Mutations in a nanobody designed against SUKH-1

The target is SUKH-1, an SMI1/KNR4 family protein from Eubacteriales. The site comprises an acidic helical stretch that carries a tyrosine, a neighbouring strand, and loops that present glycines, an aspartate and two hydrophobic side chains.

Target sequence: MRSETIKLLKNLIDSTSSELNIHDYTGMTGLLSNDYRDFLNQYNGGEGNIGENTYLHLWNFEDIEELNDDYGSAEFLTDIILIGSDGGDAAYGINSKGKYIEVPFIGMDDDEVNVIAGDFDGFIEYLNNKQ

Starting nanobody: EVQLVESGGGTVQPGGSLRLSCEVSGTGVYIPRVGWDRQAPGKQRELVATIVGENPPVYADSVKGRFAISRDKDKNTVYLEMNNLKPEDTAVYYCDVRFKDLITGERYNSWGQGTQVTVSS

Predicted starting complex, target first:
Amino acid sequence: MRSETIKLLKNLIDSTSSELNIHDYTGMTGLLSNDYRDFLNQYNGGEGNIGENTYLHLWNFEDIEELNDDYGSAEFLTDIILIGSDGGDAAYGINSKGKYIEVPFIGMDDDEVNVIAGDFDGFIEYLNNKQ
Amino acid sequence: EVQLVESGGGTVQPGGSLRLSCEVSGTGVYIPRVGWDRQAPGKQRELVATIVGENPPVYADSVKGRFAISRDKDKNTVYLEMNNLKPEDTAVYYCDVRFKDLITGERYNSWGQGTQVTVSS
Repeated sequence: MRSETIKLLKNLIDSTSSELNIHDYTGMTGLLSNDYRDFLNQYNGGEGNIGENTYLHLWNFEDIEELNDDYGSAEFLTDIILIGSDGGDAAYGINSKGKYIEVPFIGMDDDEVNVIAGDFDGFIEYLNNKQ
Repeated sequence: EVQLVESGGGTVQPGGSLRLSCEVSGTGVYIPRVGWDRQAPGKQRELVATIVGENPPVYADSVKGRFAISRDKDKNTVYLEMNNLKPEDTAVYYCDVRFKDLITGERYNSWGQGTQVTVSS
């Protein structure tokens, strides 16, 4: 994770425990990319503003599988795990290629998926520049 | 098994307001998701508002800023406050829940019978 990414995440990660989080990535969480697993092992999610216009809520590891099941994401999306939201109508997730995606919660469908970044640093940069 | 009873529908003029209620009954269940669908004549059923867990409510673009979903866990009741109603809001509105059986852990979706909302112009 680049130092610029850490700066952009400061408000989000200041609200989480700094304790080491070693997780087993099984079941649906097996779809999580290696760089996102590194993030979760260190900060275990968080929420806050990214840039001037974007709120980001990244779910705790313990909640990810349950929230995907509660939203029913597997009923609408193929090989995508949701990881959080903008605090509103946009969901964020990771596809089977480790790419970061944006999709609406309402009308959720493979056809509505937008690939927005190739890695976690790119994902945070995208959100920082989002209007 | 969960039972859902919608109420509060009716006929209003454009710009009017309605409050829908959905009473949820059942024992031995947890209800992680509540919401409202609608189905207009000749159209597919669409989700218009939902609440999942402790997350903020989510709305369809067509109703955002006009509709407000809320949940009273003490009364096991889901509400949809509909303001500034438009003719295109005319539909049957269905309470939509996903519940989890506390003994088996199995999850099920359930819908009510629906309540008609008509916005006449």

All structures and binding outcomes here are computer predictions, not measurements. Residues are numbered sequentially along each chain, not by an antibody scheme, and belong to the binder unless labelled as the target's.

In the starting model, CDR1 and CDR3 face the target's acidic residues E66, D69, D70 and E75. CDR2 extends from target Y71 to target D89, F105 and I106, with the framework alongside. Each candidate is made from the running best, initially the starting nanobody, and compared with it.

1. N55M replaces a CDR2 asparagine that hydrogen-bonds to target Y71. The mutation is predicted to be helpful and is carried forward. Methionine gives up the hydrogen bond and rests against target H57, suggesting that a longer, nonpolar side chain suits this partly aromatic surface.

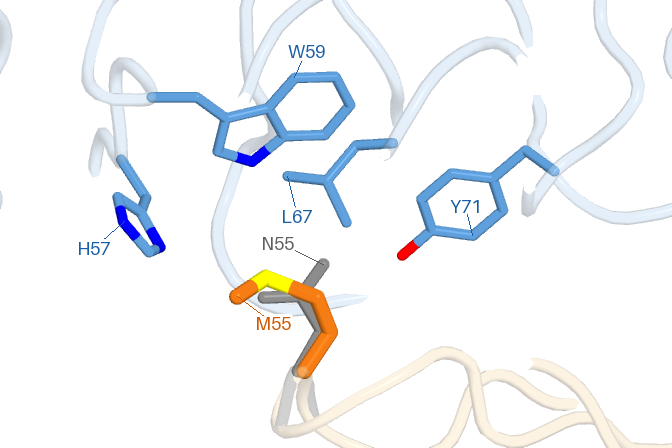
N55M with target H57, W59, L67 and Y71; close-ups show the old side chain in gray, the new in orange and target residues in blue. Here and below, any dashes link polar atoms that lie close in one sampled model; the text counts only contacts that most of the models share.

2. R33F changes a CDR1 arginine that hydrogen-bonds to the backbone of target D70 and Y71. The result is a large predicted loss, and the nanobody cannot be placed reliably. A phenyl ring has no way to donate hydrogen bonds to backbone carbonyls, which may remove an anchor.

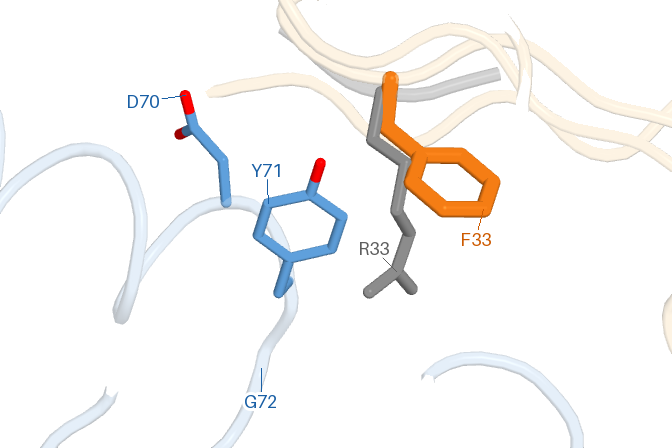
R33F beside target D70, Y71 and G72.

3. Y59N alters a CDR2 residue whose backbone hydrogen-bonds to target D89. It is predicted to be harmless but offers no gain, so Y59 stays. The asparagine only grazes target I106, implying that neither the ring nor the backbone bond is essential.

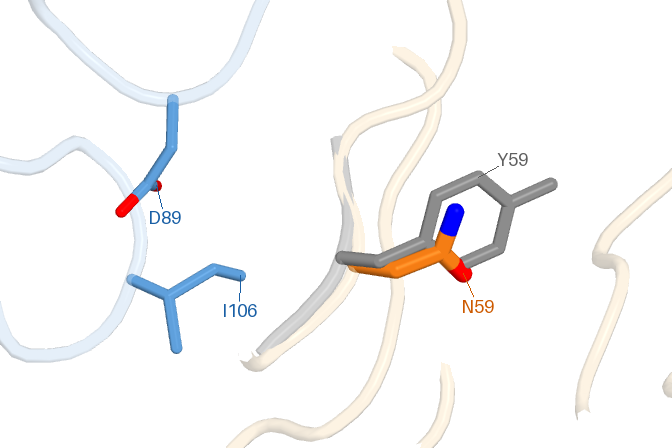
Y59N with target D89 and I106.

4. V52E is combined with Y59N in CDR2, where V52 lies against target D70 and Y71 and the Y59 backbone binds target D89. The predicted effect is strongly negative, and no dependable binding mode emerges. Because Y59N alone is neutral, V52E is the likely cause: it brings a carboxylate into a close contact beside an aspartate.

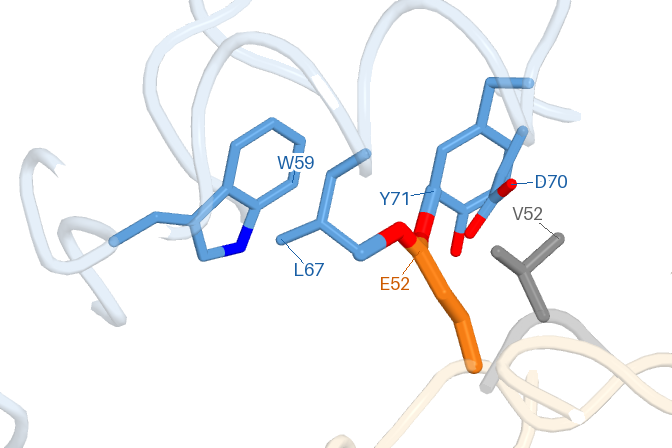
V52E among target W59, L67, D70 and Y71.

5. R33Q puts a neutral amide in place of the arginine that binds the backbone of target D70 and Y71. It is predicted to be very harmful, leaving the nanobody's position uncertain. Glutamine can donate hydrogen bonds, so arginine's reach or positive charge probably matters too.

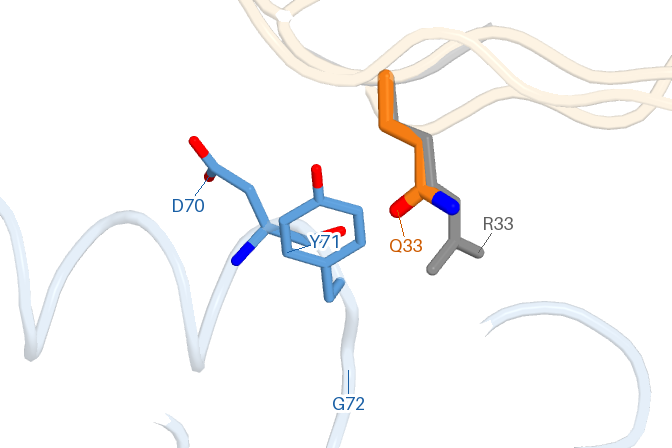
R33Q laid onto the earlier design's pose, with target D70, Y71 and G72.

6. R98Y changes a CDR3 arginine that hydrogen-bonds to the backbone of target D69, touches target D70 and forms a salt bridge with target E75. The outcome is a predicted loss, and R98 stays. Tyrosine still hydrogen-bonds to target D69 and contacts target D70, so the missing salt bridge is a plausible cause.

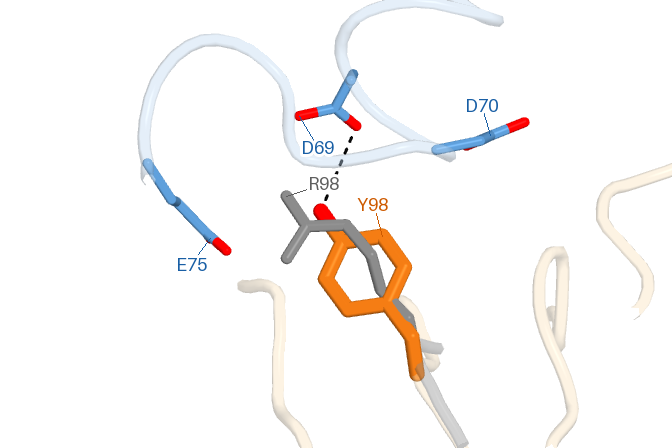
R98Y near target D69, D70 and E75.

7. M55D and P56K introduce adjacent charges in CDR2, where M55 rests on target H57 and P56 brushes target G87. The pair gives a large predicted loss and no well-defined complex. Losing the methionine contact or the proline's restraint on the loop could be responsible, but the two cannot be separated.

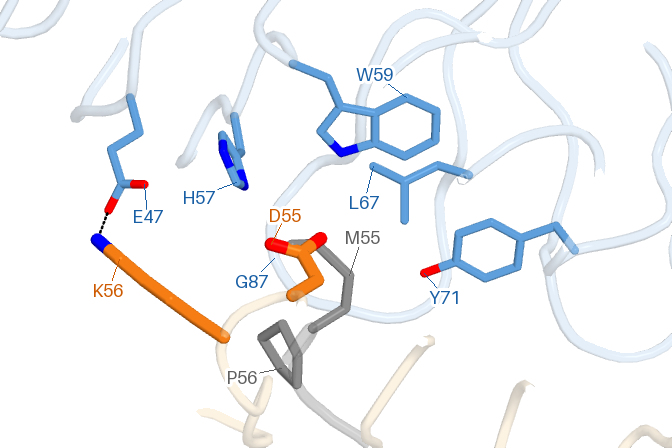
M55D and P56K with target E47, H57, W59, L67, Y71 and G87.

8. R33Y substitutes a hydroxyl-bearing ring for the arginine bonded to the backbone of target D70 and Y71. The predicted effect is strongly negative. Tyrosine scarcely reaches target D70, and R98 loses both its bond to the backbone of target D69 and its contact with target D70. R33 may therefore help seat CDR3 as well.

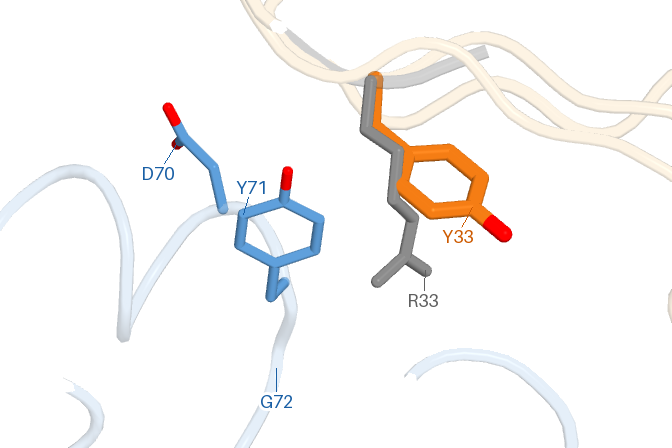
R33Y beside target D70, Y71 and G72.

9. Y30R and R107A add an arginine to CDR1 and remove one from CDR3. Y30 only skims target E66, whereas R107 forms salt bridges with target D69 and D70. The pair brings a predicted gain and enters the running best. R30 now pairs with target E66 and D70, A107 hardly meets target D69, and K100 gains a salt bridge to that aspartate. In the framework, D61 and K64 lose their respective repulsion and attraction with target D89. Positive charge may be better spread along the acidic stretch, although neither mutation can be credited alone.

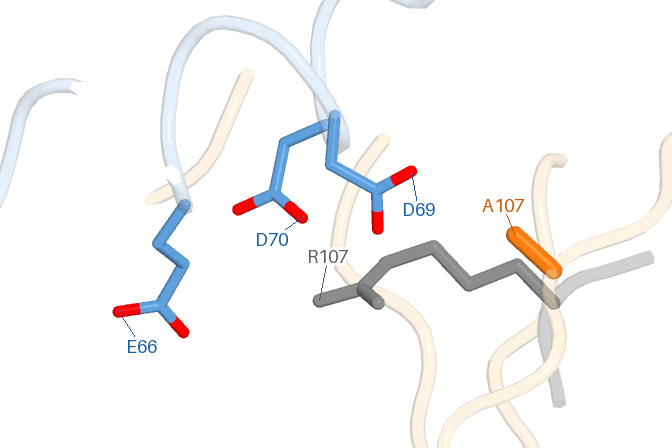
R107A with target E66, D69 and D70.

10. R30K and R33L change both CDR1 arginines, the first paired with target E66 and D70 and the second bonded to the backbone of target Y71. Together they are predicted to be very harmful, and the binding orientation is unresolved. Lysine preserves the charge, so the earlier results at position 33 make leucine the likelier cause.

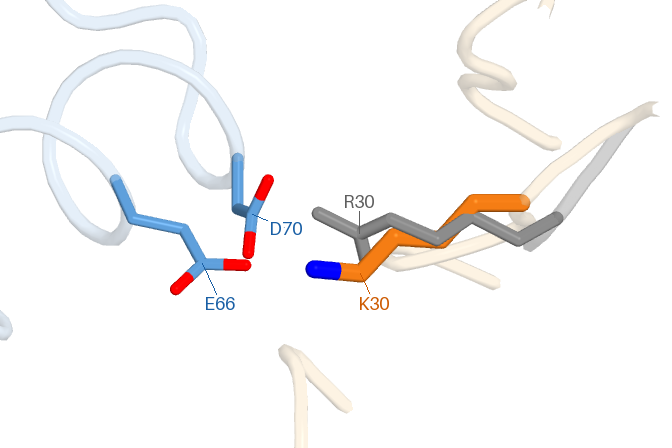
R30K laid onto the earlier design's pose, with target E66 and D70.

11. M55D and V58K replace nonpolar CDR2 residues: M55 contacts target H57, and V58 sits against target D89, F105 and I106. A large predicted loss follows. D55 hydrogen-bonds to target Y71, K58 reaches the backbone of target G88 while staying against target F105 and I106, and Y59 and K64 regain bonds to target D89. These contacts do not explain the loss, although partly burying new charges may be costly.

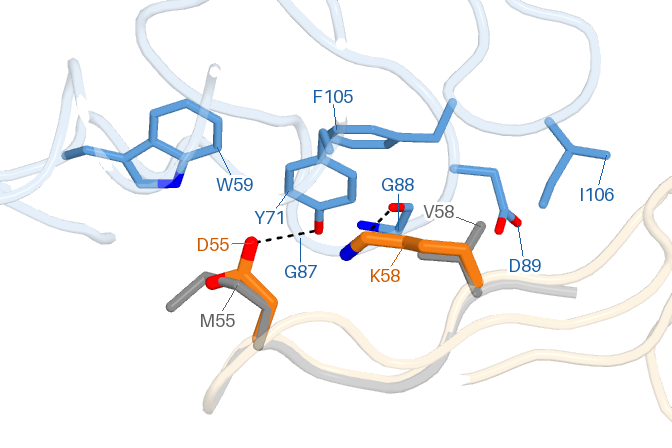
V58K and M55D with target W59, Y71, G87, G88, D89, F105 and I106.

12. R33H and A107L replace the arginine bonded to the backbone of target Y71 and an alanine in marginal contact with target D69. The predicted effect is strongly negative, with no trustworthy placement. Histidine is shorter than arginine and mostly neutral, which fits the other losses at position 33, but a contribution from A107L cannot be excluded.

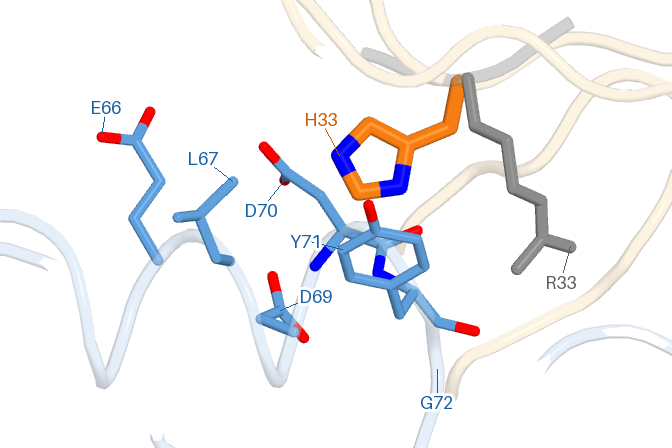
R33H laid onto the earlier design's pose, with target E66, L67, D69, D70, Y71 and G72.

13. V58R alone changes the valine lying against target D89, F105 and I106. It is predicted to be very harmful. Arginine keeps the hydrophobic contacts and hydrogen-bonds to target Y71 and the backbone of target G88, but M55 leaves target H57 and R98 no longer rests on target D70. A long, charged side chain here seems to unsettle the fit elsewhere.

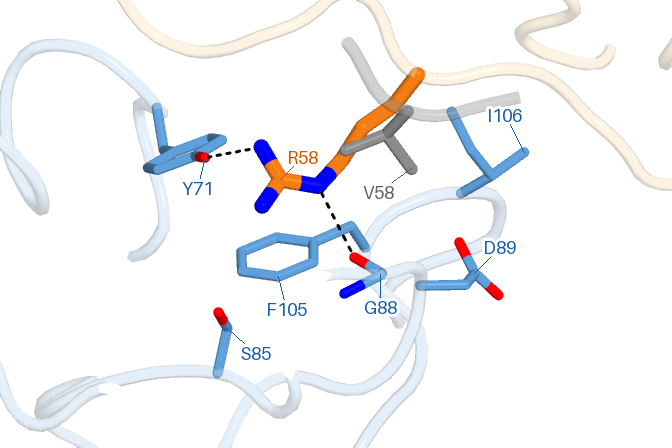
V58R among target Y71, S85, G88, D89, F105 and I106.

14. R30E reverses the charge paired with target E66 and D70, while A107Y enlarges a residue that just reaches target D69. The predicted effect is positive, and both are carried forward. Y107 lies across target D69 and D70 and hydrogen-bonds to the latter, whereas E30 sits near the like charge of target E66. M55 adds a contact with target L67, and D61 and K64 return to target D89. R98 and K100 lose their salt bridges to target D69, and R98 its packing against target D70. The tyrosine's fit may outweigh the electrostatic costs, but its effect is not isolated.

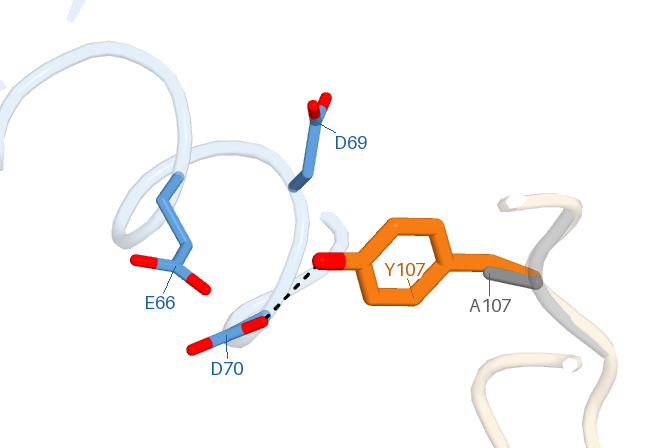
A107Y with target E66, D69 and D70.

15. V58A trims the valine touching target F105 and I106, and Y107R replaces the ring lying across target D69 and D70. The pair is predicted to be harmless, without a gain, and is not retained. A58 keeps both hydrophobic contacts, R107 forms salt bridges with both aspartates, and nearby contacts shift in both directions. Unless opposing effects cancel, a smaller residue serves at 58 and arginine can stand in for tyrosine at 107.

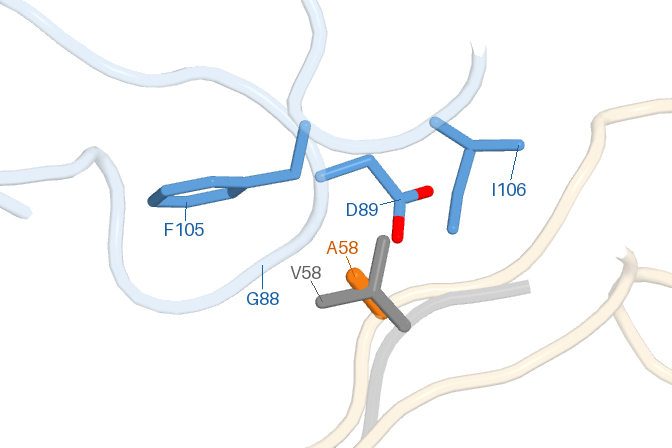
V58A near target G88, D89, F105 and I106.

16. R33Y and V52A alter the arginine bonded to the backbone of target Y71 and the valine against target D70 and Y71. The result is a large predicted loss. Y33 makes only glancing contact, A52 retains only target Y71, Y107 no longer lies against target D70, and K64 loses its salt bridge. R33Y is damaging alone in an earlier background, so little can be inferred about V52A.

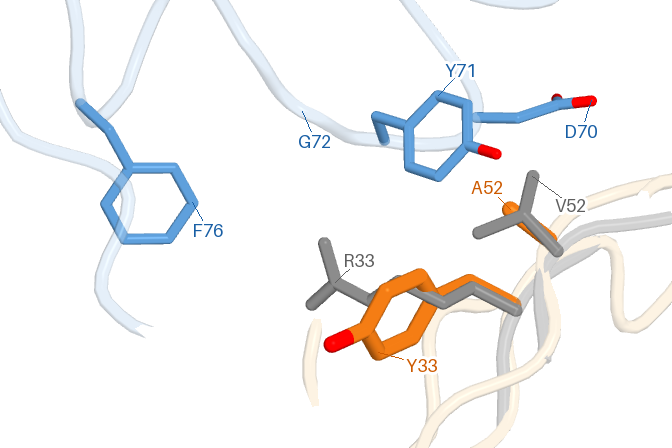
R33Y and V52A with target D70, Y71, G72 and F76.

17. V58S places a small polar residue where valine meets target F105 and I106. The predicted effect is neutral, and V58 stays. Serine touches target I106 and hydrogen-bonds to the backbone of target G88, while P56 settles against target G87 and the Y59 backbone binds target D89. Lysine and arginine also bond to target G88, so small size or lack of charge probably explains the tolerance.

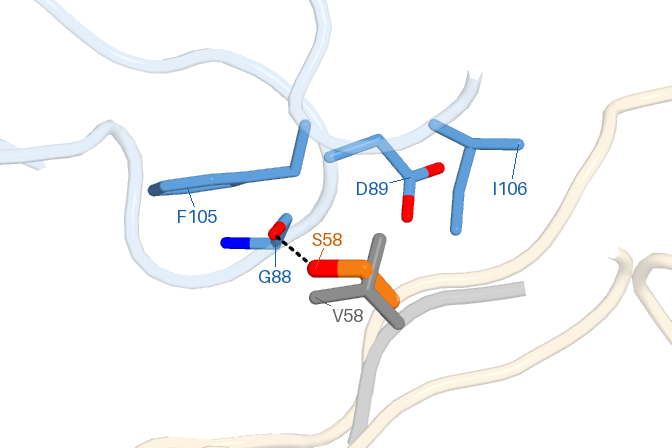
V58S near target G88, D89, F105 and I106.

18. P56N and R98Q replace the proline that brushes target G87 and the arginine that binds target E75 and the backbone of target D69 and D70. They are predicted to be very harmful, and no convincing complex is obtained. Loss of the charge at 98 would agree with candidate 6, although a looser CDR2 may contribute.

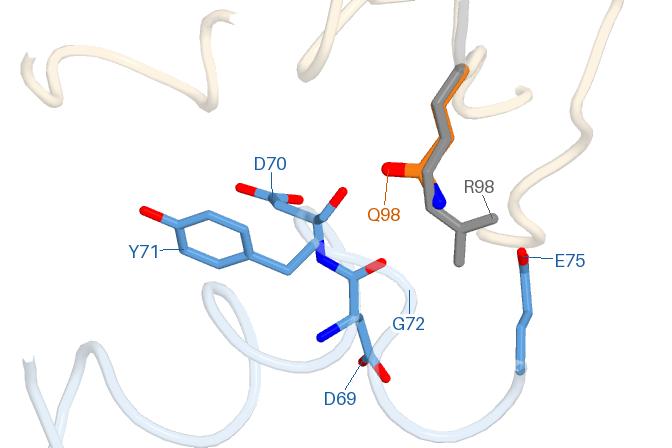
R98Q laid onto the earlier design's pose, with target D69, D70, Y71, G72 and E75.

The best design overall is candidate 14, which differs from the start by Y30E, N55M and R107Y. It shows a large predicted gain over the starting nanobody, and its interface is modelled with confidence.

Final sequence: EVQLVESGGGTVQPGGSLRLSCEVSGTGVEIPRVGWDRQAPGKQRELVATIVGEMPPVYADSVKGRFAISRDKDKNTVYLEMNNLKPEDTAVYYCDVRFKDLITGEYYNSWGQGTQVTVSS

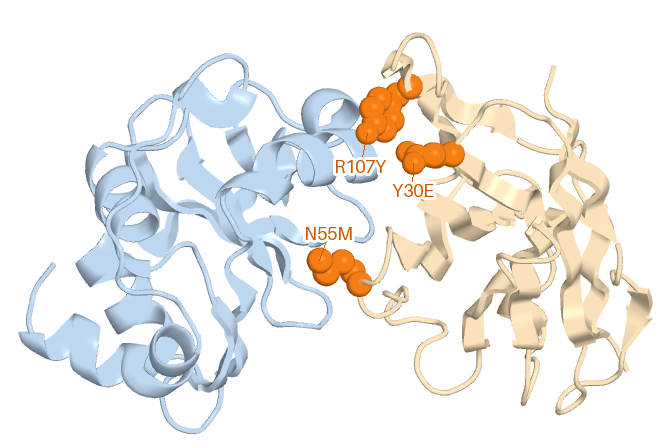
The final complex, with the target in pale blue, the binder in pale orange and side chains that differ from the start as orange spheres.

Along the target's acidic helical stretch, the predictions favor two arginines that bind backbone: R33 at target Y71, and R98 at target D69 and D70 with a salt bridge to target E75. Every candidate that replaces either is a predicted loss. Charge matching is less decisive at positions 30 and 107, since the best design carries E30 near target E66. Each running best engages target D70 from one of these positions, through arginine at 30 or through tyrosine or arginine at 107.

In CDR2, the predictions favor uncharged side chains: valine at 52 against target D70 and Y71, methionine at 55 against target H57 and L67, and a small residue at 58 beside target F105 and I106. Valine or serine serves at 58, as does alanine in the one pairing tried, and position 59 tolerates asparagine. L47, K64, K100 and N109 add contacts whose importance is untested.

The predictions argue against glutamate at 52 and long, positively charged residues at 58, even when the latter add hydrogen bonds. Aspartate at 55 and replacement of P56 also warrant caution, although they appear only in double mutants.